# Designing a nanobody against a heavy metal-associated domain

The target is a heavy metal-associated domain-containing protein from Pigmentibacter, and the sequence shown may be one domain of it.

Target sequence: MFEKLKELFKKDSIENVSVFTLNIEGMNCNSCVNKISKELNSVRVISKYSVFLDKKLVVIEIKDENKIDEVINVINNLGYKVKLLN

Starting nanobody (VHH): QVQLVESGGGLVQAGGSLRLSCAASGFTTNSYIVHWYRQAPGKEREWVAAIYAINGRTHYADSVKGRFTISRDNAKNTVYLQMNSLKPEDTAVYYCNVLDWGGSPIGYDYWGQGTQVTVSS

Co-folded model of the target and the binder:
């Protein structure tokens, strides 16, 4: 009973939201932004993101920080070189 | 409307300290990152430090780690850069920059006017 109750309280209190900043080499134009945005919109663990073309950055809020490599791989597979800055 | 005002620059001897301030107004959420950049004469602007408003996480350029500390006062909506053990190579105009990532898919950034830091040998 107590152990089961402890697990329920842990579950109710544990939405960890992490924010990452990625440098995107090769993101030089609006069509790059559109391509990246289209892929990011399909990634379910992303709760929100913003693209900063002038700075070649994407800021991504994700629900599971252990999945940041999945996000990096999605962008790499589009042909961009991605560096995690945080 | 978003406004950024830097202050705290000045002349200081090598080994000394200064604290810069960036007062931010007009933000409606904590979905922003405050950066400090600096630009020395004849050089490109370089990144110095960052603080995430949402969770307080901080990051530093290697050249300032251990000497500079970025912090945020939520009540005043002000970000500070404490600069210790200053060197002549820290001489630059220091700029506050905010990345607003609250909107989608396009983020916006804002710049302050800059504050001069001069470190004499």
């Amino acid at each position: 009973m107590f152990e089961k109750l402890k697990e329920l309280f842990k579950k109710d209190s544990i939405e960890n939201v992490s924010v990452f900043t990625l440098n995107i080499e090769g993101m030089n134009c609006n069509s790059c932004v559109n391509k990246i945005s289209k892929e990011l919109n399909s990634v379910r663990v992303i709760s929100k993101y913003s693209v900063f073309l002038d700075k070649k950055l994407v800021v991504i809020e994700i629900k599971d920080e252990n999945k940041i490599d999945e996000v990096i791989n999605v962008i790499n597979n589009l042909g961009y070189k991605v560096k995690l800055l945080n | 409307q978003v406004q950024l005002v830097e202050s705290g620059g000045g002349l200081v001897q090598a080994g000394g300290s200064l604290r810069l301030s960036c007062a931010a107004s007009g933000f409606t959420t904590n979905s922003y990152i405050v950066h400090w950049y600096r630009q020395a004469p004849g050089k490109e602007r370089e990144w110095v430090a960052a603080i995430y408003a949402i969770n307080g996480r901080t990051h530093y350029a290697d050249s300032v780690k251990g000497r500079f500390t970025i912090s945020r006062d939520n009540a005043k909506n002000t970000v500070y850069l404490q600069m210790n053990s200053l060197k002549p190579e820290d001489t630059a105009v220091y700029y506050c920059n905010v990345l607003d990532w609250g909107g989608s898919p396009i983020g916006y950034d804002y710049w302050g006017q800059g504050t001069q830091v001069t470190v004499s040998s």

The site lies mostly on the target's β-strands, where hydrophobic V19, F52 and V59 sit among charged K48 and E61, with K55 in a nearby helix. At the start, the binder's CDR3 lays W101 across this surface, while its P105 and G107 form backbone hydrogen bonds with target V51. CDR1 and CDR2 add further contacts. Numbering is sequential along each chain and follows no antibody scheme.

Every structure and binding change here is a computational prediction, not an experimental observation. Each candidate is an edit to the template, meaning the best binder so far, and is compared with it.

## 1. D109S

Provided D109S is present, the binder's hold on the target is predicted to loosen, so the template stays. In CDR3, D109 rests against target K55. Serine gives that up for a hydrogen bond to target D54, and binder N97 bonds to the lysine instead. These neutral partners probably cannot replace a negative charge beside it.

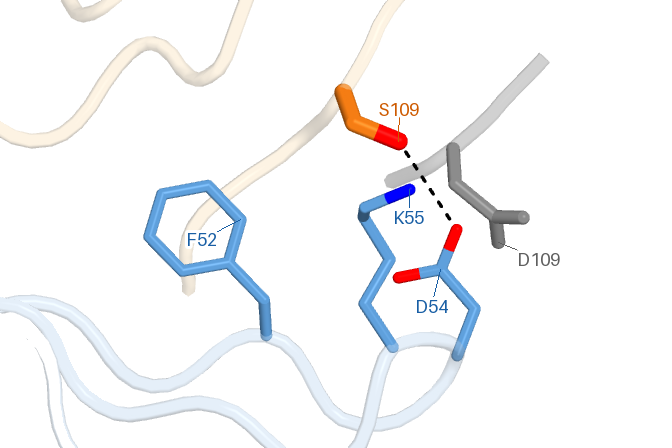
D109S is shown with the old side chain in gray, the new one in orange, and target F52, D54 and K55 in blue. Throughout, dashed lines are the polar contacts of just the one model drawn; the text follows the consensus of the predictions, so the two can differ.

## 2. D109W

As a result of D109W, predicted affinity falls sharply, and the edit is dropped. A small acid against target K55 becomes a bulky aromatic ring, and the model no longer places the binder reliably. Crowding and lost charge are plausible causes, but there are no dependable new contacts to inspect.

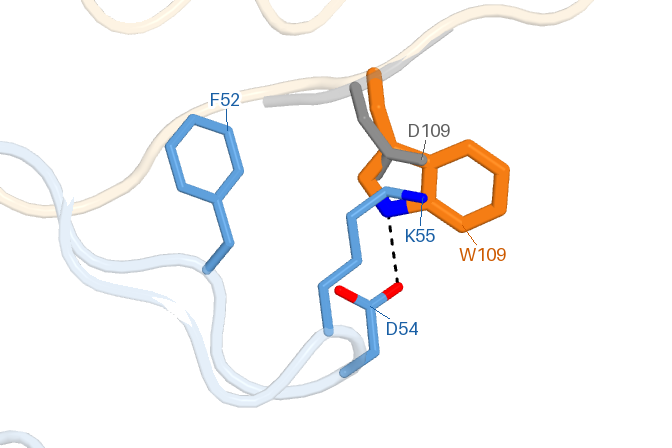
D109W is shown with target F52, D54 and K55.

## 3. I106N

When I106N is modeled, the complex is strongly destabilized, and isoleucine stays. This CDR3 residue only grazes target V33, S50 and V51, yet with asparagine the binding arrangement becomes uncertain. Such light contacts hardly explain the loss, though a polar amide may be poorly suited to a spot beside valines.

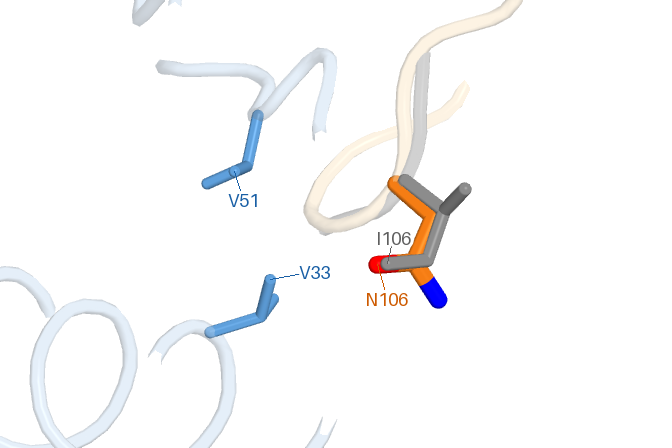
I106N is shown with target V33 and V51.

## 4. Y108T

By the model's reckoning, the Y108T candidate binds about as well as the template, which is retained. Tyrosine and threonine alike only brush target F52 from CDR3, so the ring seems to contribute little. A new hydrogen bond from binder R57 to the backbone of target V19 brings no clear benefit.

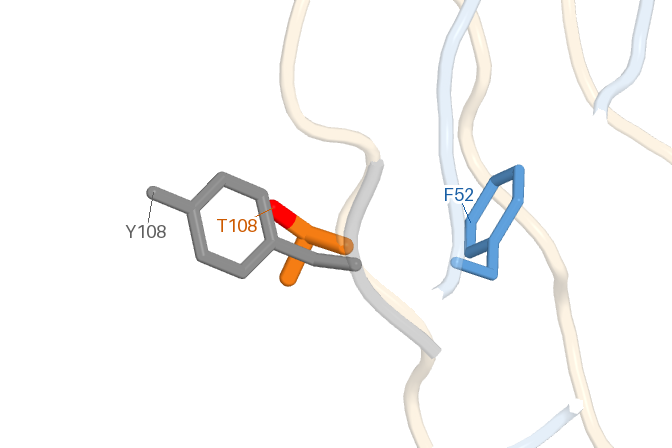
Y108T is shown with target F52.

## 5. D100E

With D100E present, the binder's hold is expected to tighten, and this candidate becomes the template. Both acids make only marginal contact with target S50 and F52, and the changes appear elsewhere. Binder S31 gains a hydrogen bond to target E61, and binder W101 settles against target Y49 and S50. Meanwhile, binder W101 and G103 lose backbone hydrogen bonds to target S50, and binder D109 stops packing against target K55. The extra methylene may act indirectly, by adjusting how CDR3 sits.

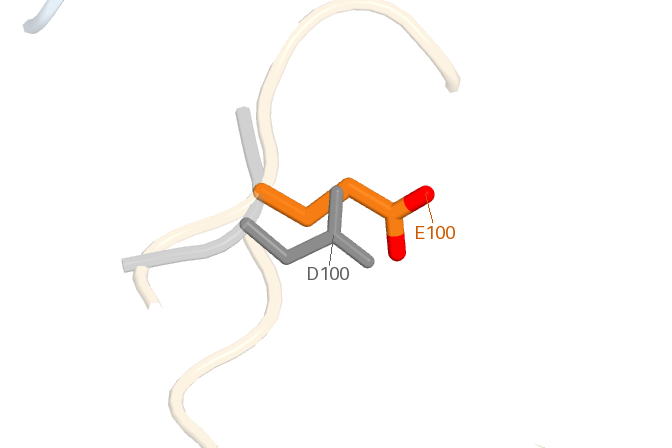
D100E is shown, with no target residue close enough to draw.

## 6. D109S on the E100 template

As a result of D109S, computed affinity now drops steeply, so aspartate stays. In this template D109 forms a salt bridge with target K55, which serine scarcely reaches. The hydrogen bond from binder S31 to target E61 also disappears. Having a salt bridge to lose may explain why the same edit costs more than in candidate 1.

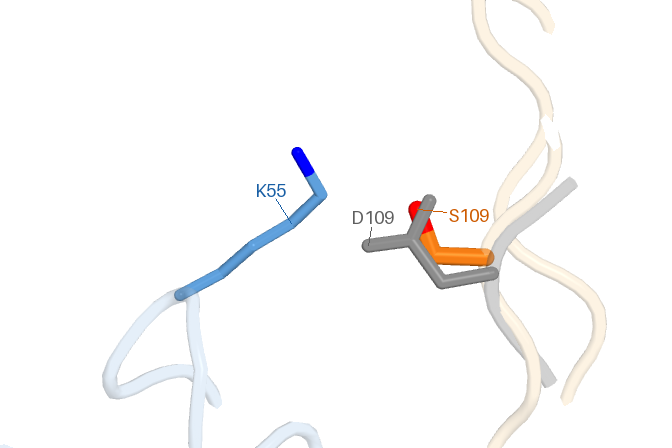
D109S is shown with target K55.

## 7. T29S

When T29S is modeled, the complex is essentially unaffected, and the template keeps threonine. Either residue sits in CDR1 at the fringe of the interface, just reaching target K48. The methyl group that distinguishes them appears to do little for binding.

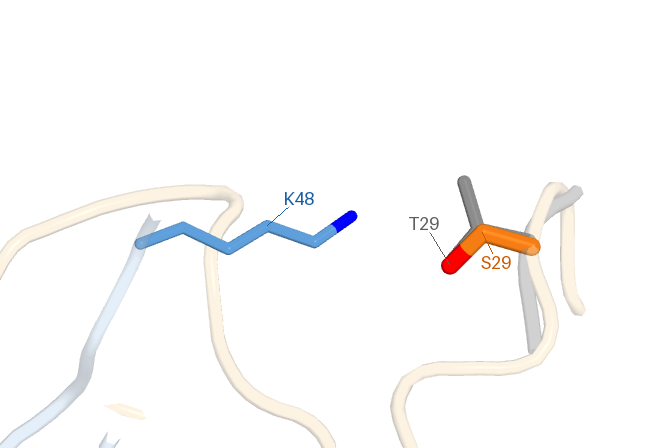
T29S is shown with target K48.

## 8. E100W

The model rates the E100W candidate about as good a binder as the template, so glutamate remains. Despite its size, tryptophan has the same faint contact with target S50 and F52. The benefit of E100 therefore seems not to depend on its negative charge.

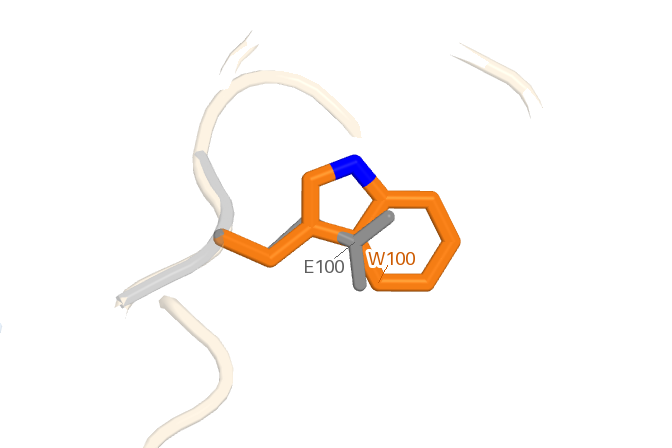
E100W is shown, with no target residue near enough to draw.

## 9. E100M

Provided E100M is present, the predicted hold stays about the same, and the template is unchanged. Methionine also just skims target S50 and F52. Since glutamate, tryptophan and methionine perform alike, the earlier gain may come mainly from removing aspartate, whose short, charged side chain can bias a loop's shape.

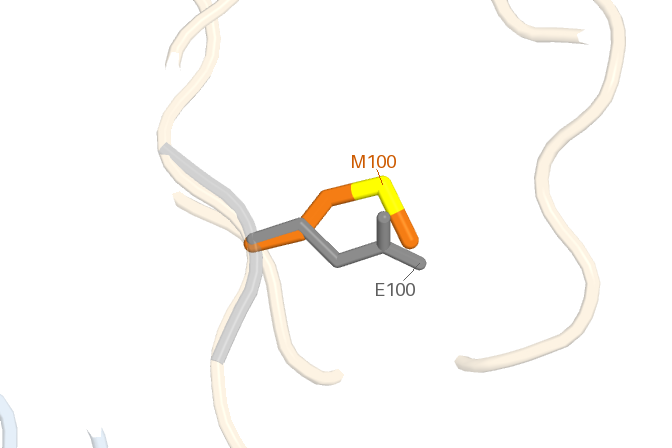
E100M is shown, with no target residue in drawing range.

## 10. Y52N

As a result of Y52N, predicted affinity decreases greatly, and tyrosine is kept. From CDR2, Y52 lies against target V19 and hydrogen-bonds to target T21. Asparagine loses the bond and hardly meets the valine. Although it can form hydrogen bonds, it probably lacks the reach and nonpolar surface needed here.

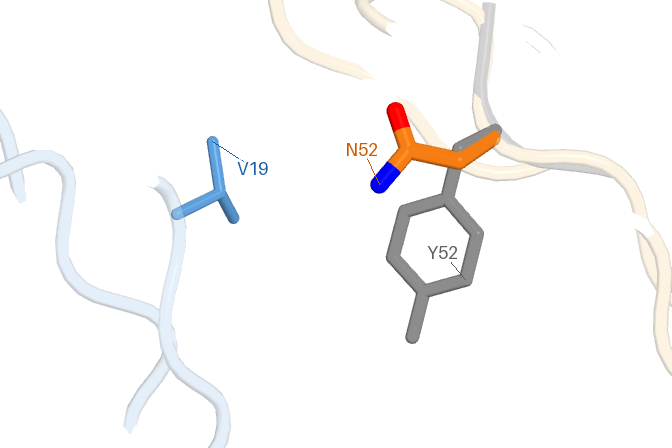
Y52N is shown with target V19, the old binder laid onto the new pose.

## 11. G102A

When G102A is modeled, the complex is destabilized, so glycine stays. The backbone hydrogen bond to target S50 survives, but the binder's neighboring W101 loses its packing against target F52. Glycine permits backbone shapes that alanine disfavors, so even one methyl group may disturb this part of CDR3.

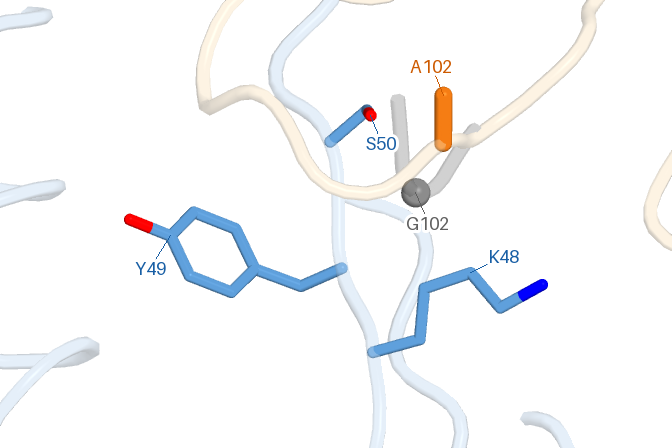
G102A is shown with target K48, Y49 and S50.

## 12. I54R

By the model's reckoning, the I54R candidate is a weaker binder than the template, and it is set aside. In CDR2, isoleucine rests against target V19 and E61. Arginine forms salt bridges with target D12 and E61, but also brings its positive charge near target K48. Repulsion and lost packing plausibly outweigh both the bridges and a new contact between binder I106 and target V33.

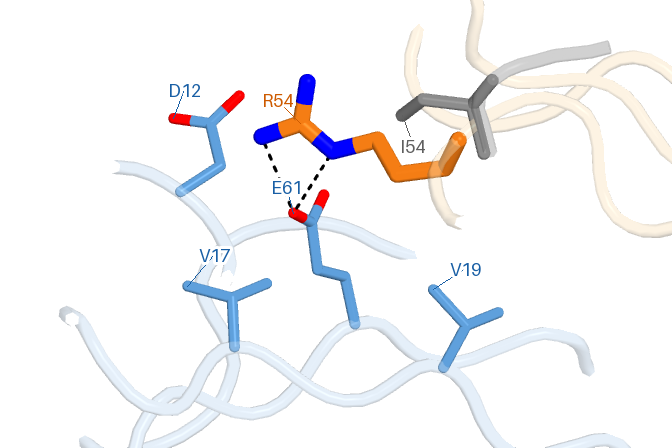
I54R is shown with target D12, V17, V19 and E61.

## 13. D109R

With D109R present, the hold is predicted to loosen, and the template stands. Arginine lies against target F52 and K55 and pairs with target D54, but the salt bridge to K55 becomes a meeting of like charges. Binder I106 gains packing against target V33, while binder I33 and W101 lose theirs against target V59 and F52, respectively. Serine, tryptophan and arginine all remove the negative charge, which is their likeliest shared drawback.

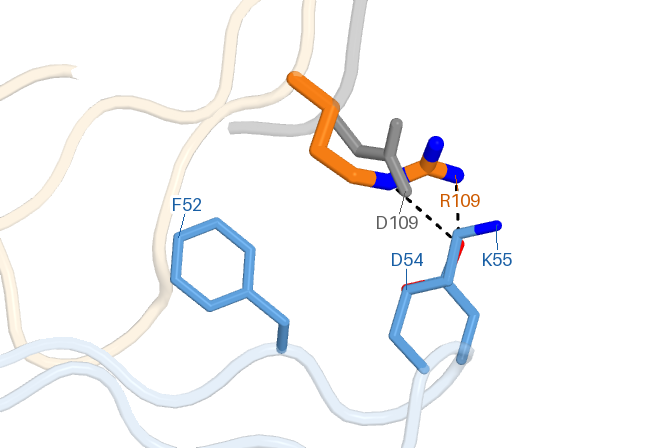
D109R is shown with target F52, D54 and K55.

## 14. W101Y

As a result of W101Y, predicted affinity increases, and the edit joins D100E in the template. Tryptophan spreads from CDR3 over target V19, K48, Y49, S50, F52, V59 and E61. Tyrosine keeps the packing against V19, K48, F52 and V59, along with the hydrogen bond to E61. Binder D109 regains packing against target K55, while binder S31 loses its bond to target E61. The smaller ring may fit more comfortably, though the contacts alone do not establish why it does better.

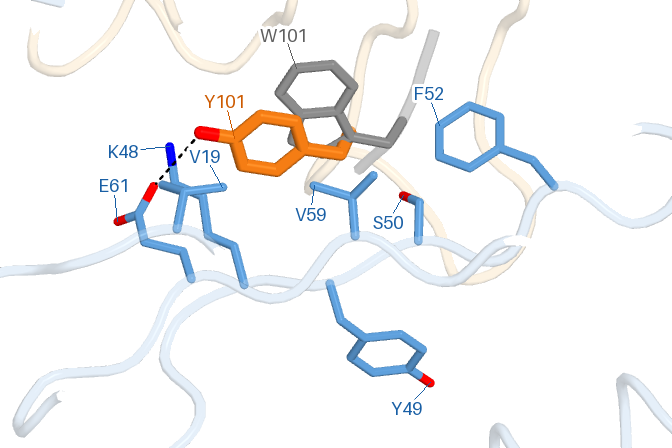
W101Y is shown with target V19, K48, Y49, S50, F52, V59 and E61.

## 15. S104G

When S104G is modeled, the complex is about as stable as before, and serine is retained. This CDR3 position hydrogen-bonds to target S50 through its backbone, which glycine does too. The side chain appears dispensable.

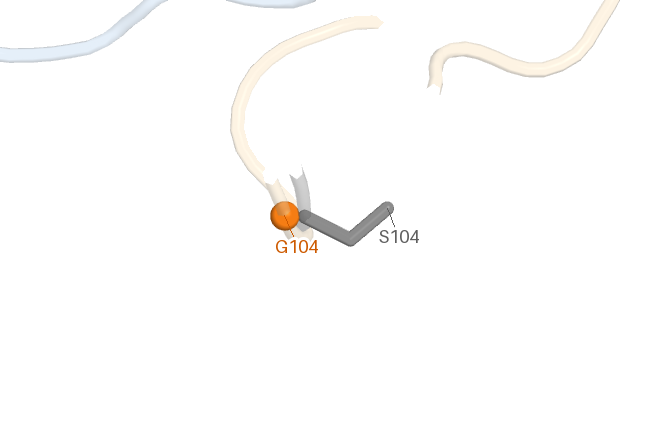
S104G is shown, with no target residue close enough to draw.

## 16. S31R

The model judges the S31R candidate a stronger binder than the template, so the edit is carried forward. In CDR1, serine hydrogen-bonds to target K48. Arginine instead lies along that lysine and forms a salt bridge with target E61. The new pairing probably outweighs the loss of binder Y52's hydrogen bond to target N86 and binder Y101's packing against target K48. Unlike I54R, this edit reaches the glutamate without sacrificing a hydrophobic side chain.

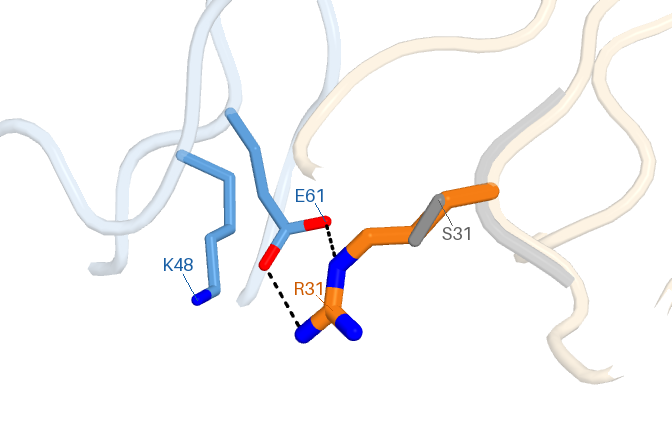
S31R is shown with target K48 and E61.

## 17. L99T

Provided L99T is present, the hold is expected to loosen greatly, so leucine stays. Both side chains contact target F52 and K55 from CDR3, but the surroundings change. Binder N97 bonds to target K55, binder D109 meets target F52 and nears the like charge of target D54, and binder Y101 loses its hydrogen bond to target E61. Leucine's larger nonpolar side chain may keep this region in register.

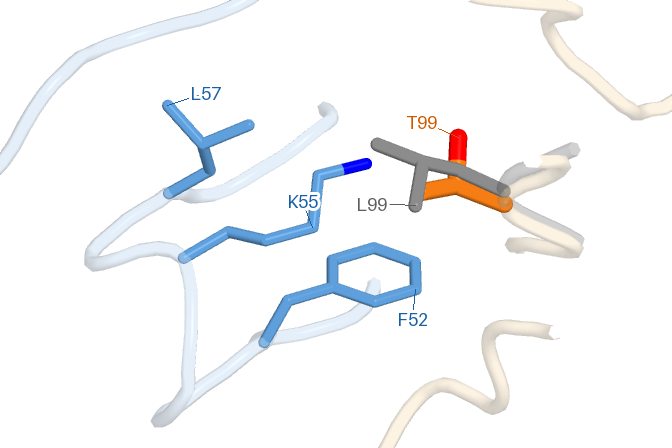
L99T is shown with target F52, K55 and L57.

## 18. I33F

As a result of I33F, computed affinity falls a long way, and the edit is dropped. Both residues sit against target V59 from CDR1, but with phenylalanine the binder shifts on the target. The rigid ring is probably too large for the space that isoleucine fills, even though both are hydrophobic.

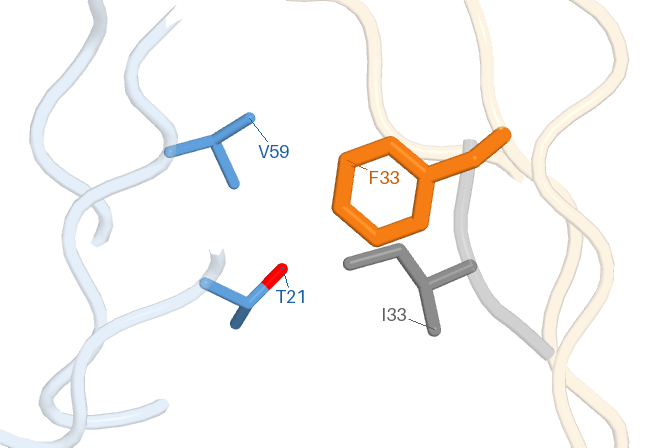
I33F is shown with target T21 and V59.

## 19. Y108Q

When Y108Q is modeled, the stability of the complex hardly changes, and the template keeps tyrosine. Glutamine, like tyrosine and threonine, only brushes target F52. Binder Y101 loses its hydrogen bond to target E61 at no clear cost, suggesting that this loss alone does not explain the L99T result.

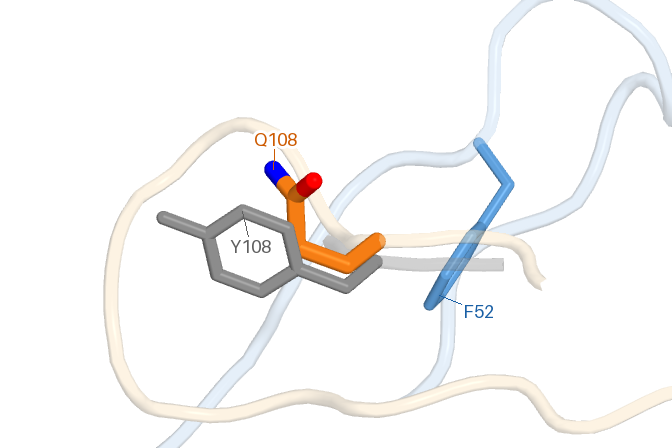
Y108Q is shown with target F52.

## The resulting design

The best design carries S31R/D100E/W101Y and is predicted to bind far better than the starting nanobody, with a confidently modeled interface.

Final sequence: QVQLVESGGGLVQAGGSLRLSCAASGFTTNRYIVHWYRQAPGKEREWVAAIYAINGRTHYADSVKGRFTISRDNAKNTVYLQMNSLKPEDTAVYYCNVLEYGGSPIGYDYWGQGTQVTVSS

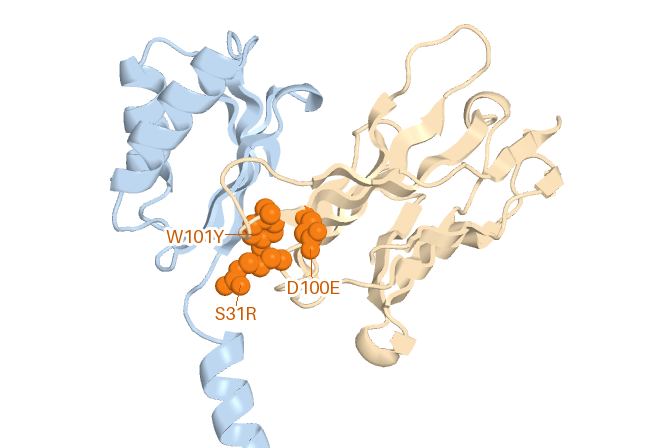
The whole final complex is shown with the target in pale blue, the binder in pale orange, and the side chains of S31R/D100E/W101Y as orange spheres.

## What this target wants from a binder

The predictions favor well-fitted nonpolar and aromatic side chains over the target's strands. Binder position 101 does better with tyrosine than tryptophan against target V19, F52 and V59. Around it, binder L99 covers target F52 and K55, binder I33 meets target V59, and binder Y52 combines packing against target V19 and N86 with a hydrogen bond to target T21. Isoleucine is also favored at binder positions 54 and 106, which end up against target V17 and V33.

The favored charges are precisely placed: arginine at binder position 31 for target E61, and aspartate at 109 for target K55. The CDR3 backbone completes the interface, with G102 and S104 bonding to target S50, and P105 and G107 to target V51. Glycine is preferred to alanine at 102. Binder positions 29, 104 and 108 tolerate the edits tried, and 100 accepts glutamate, tryptophan or methionine about equally.

The predictions argue against aspartate at binder position 100, removing the acid at 109, a bulky ring at 33, and small polar residues at 52, 99 or 106. They also disfavor arginine at 54 or 109, where new salt bridges come with a positive charge close to a target lysine.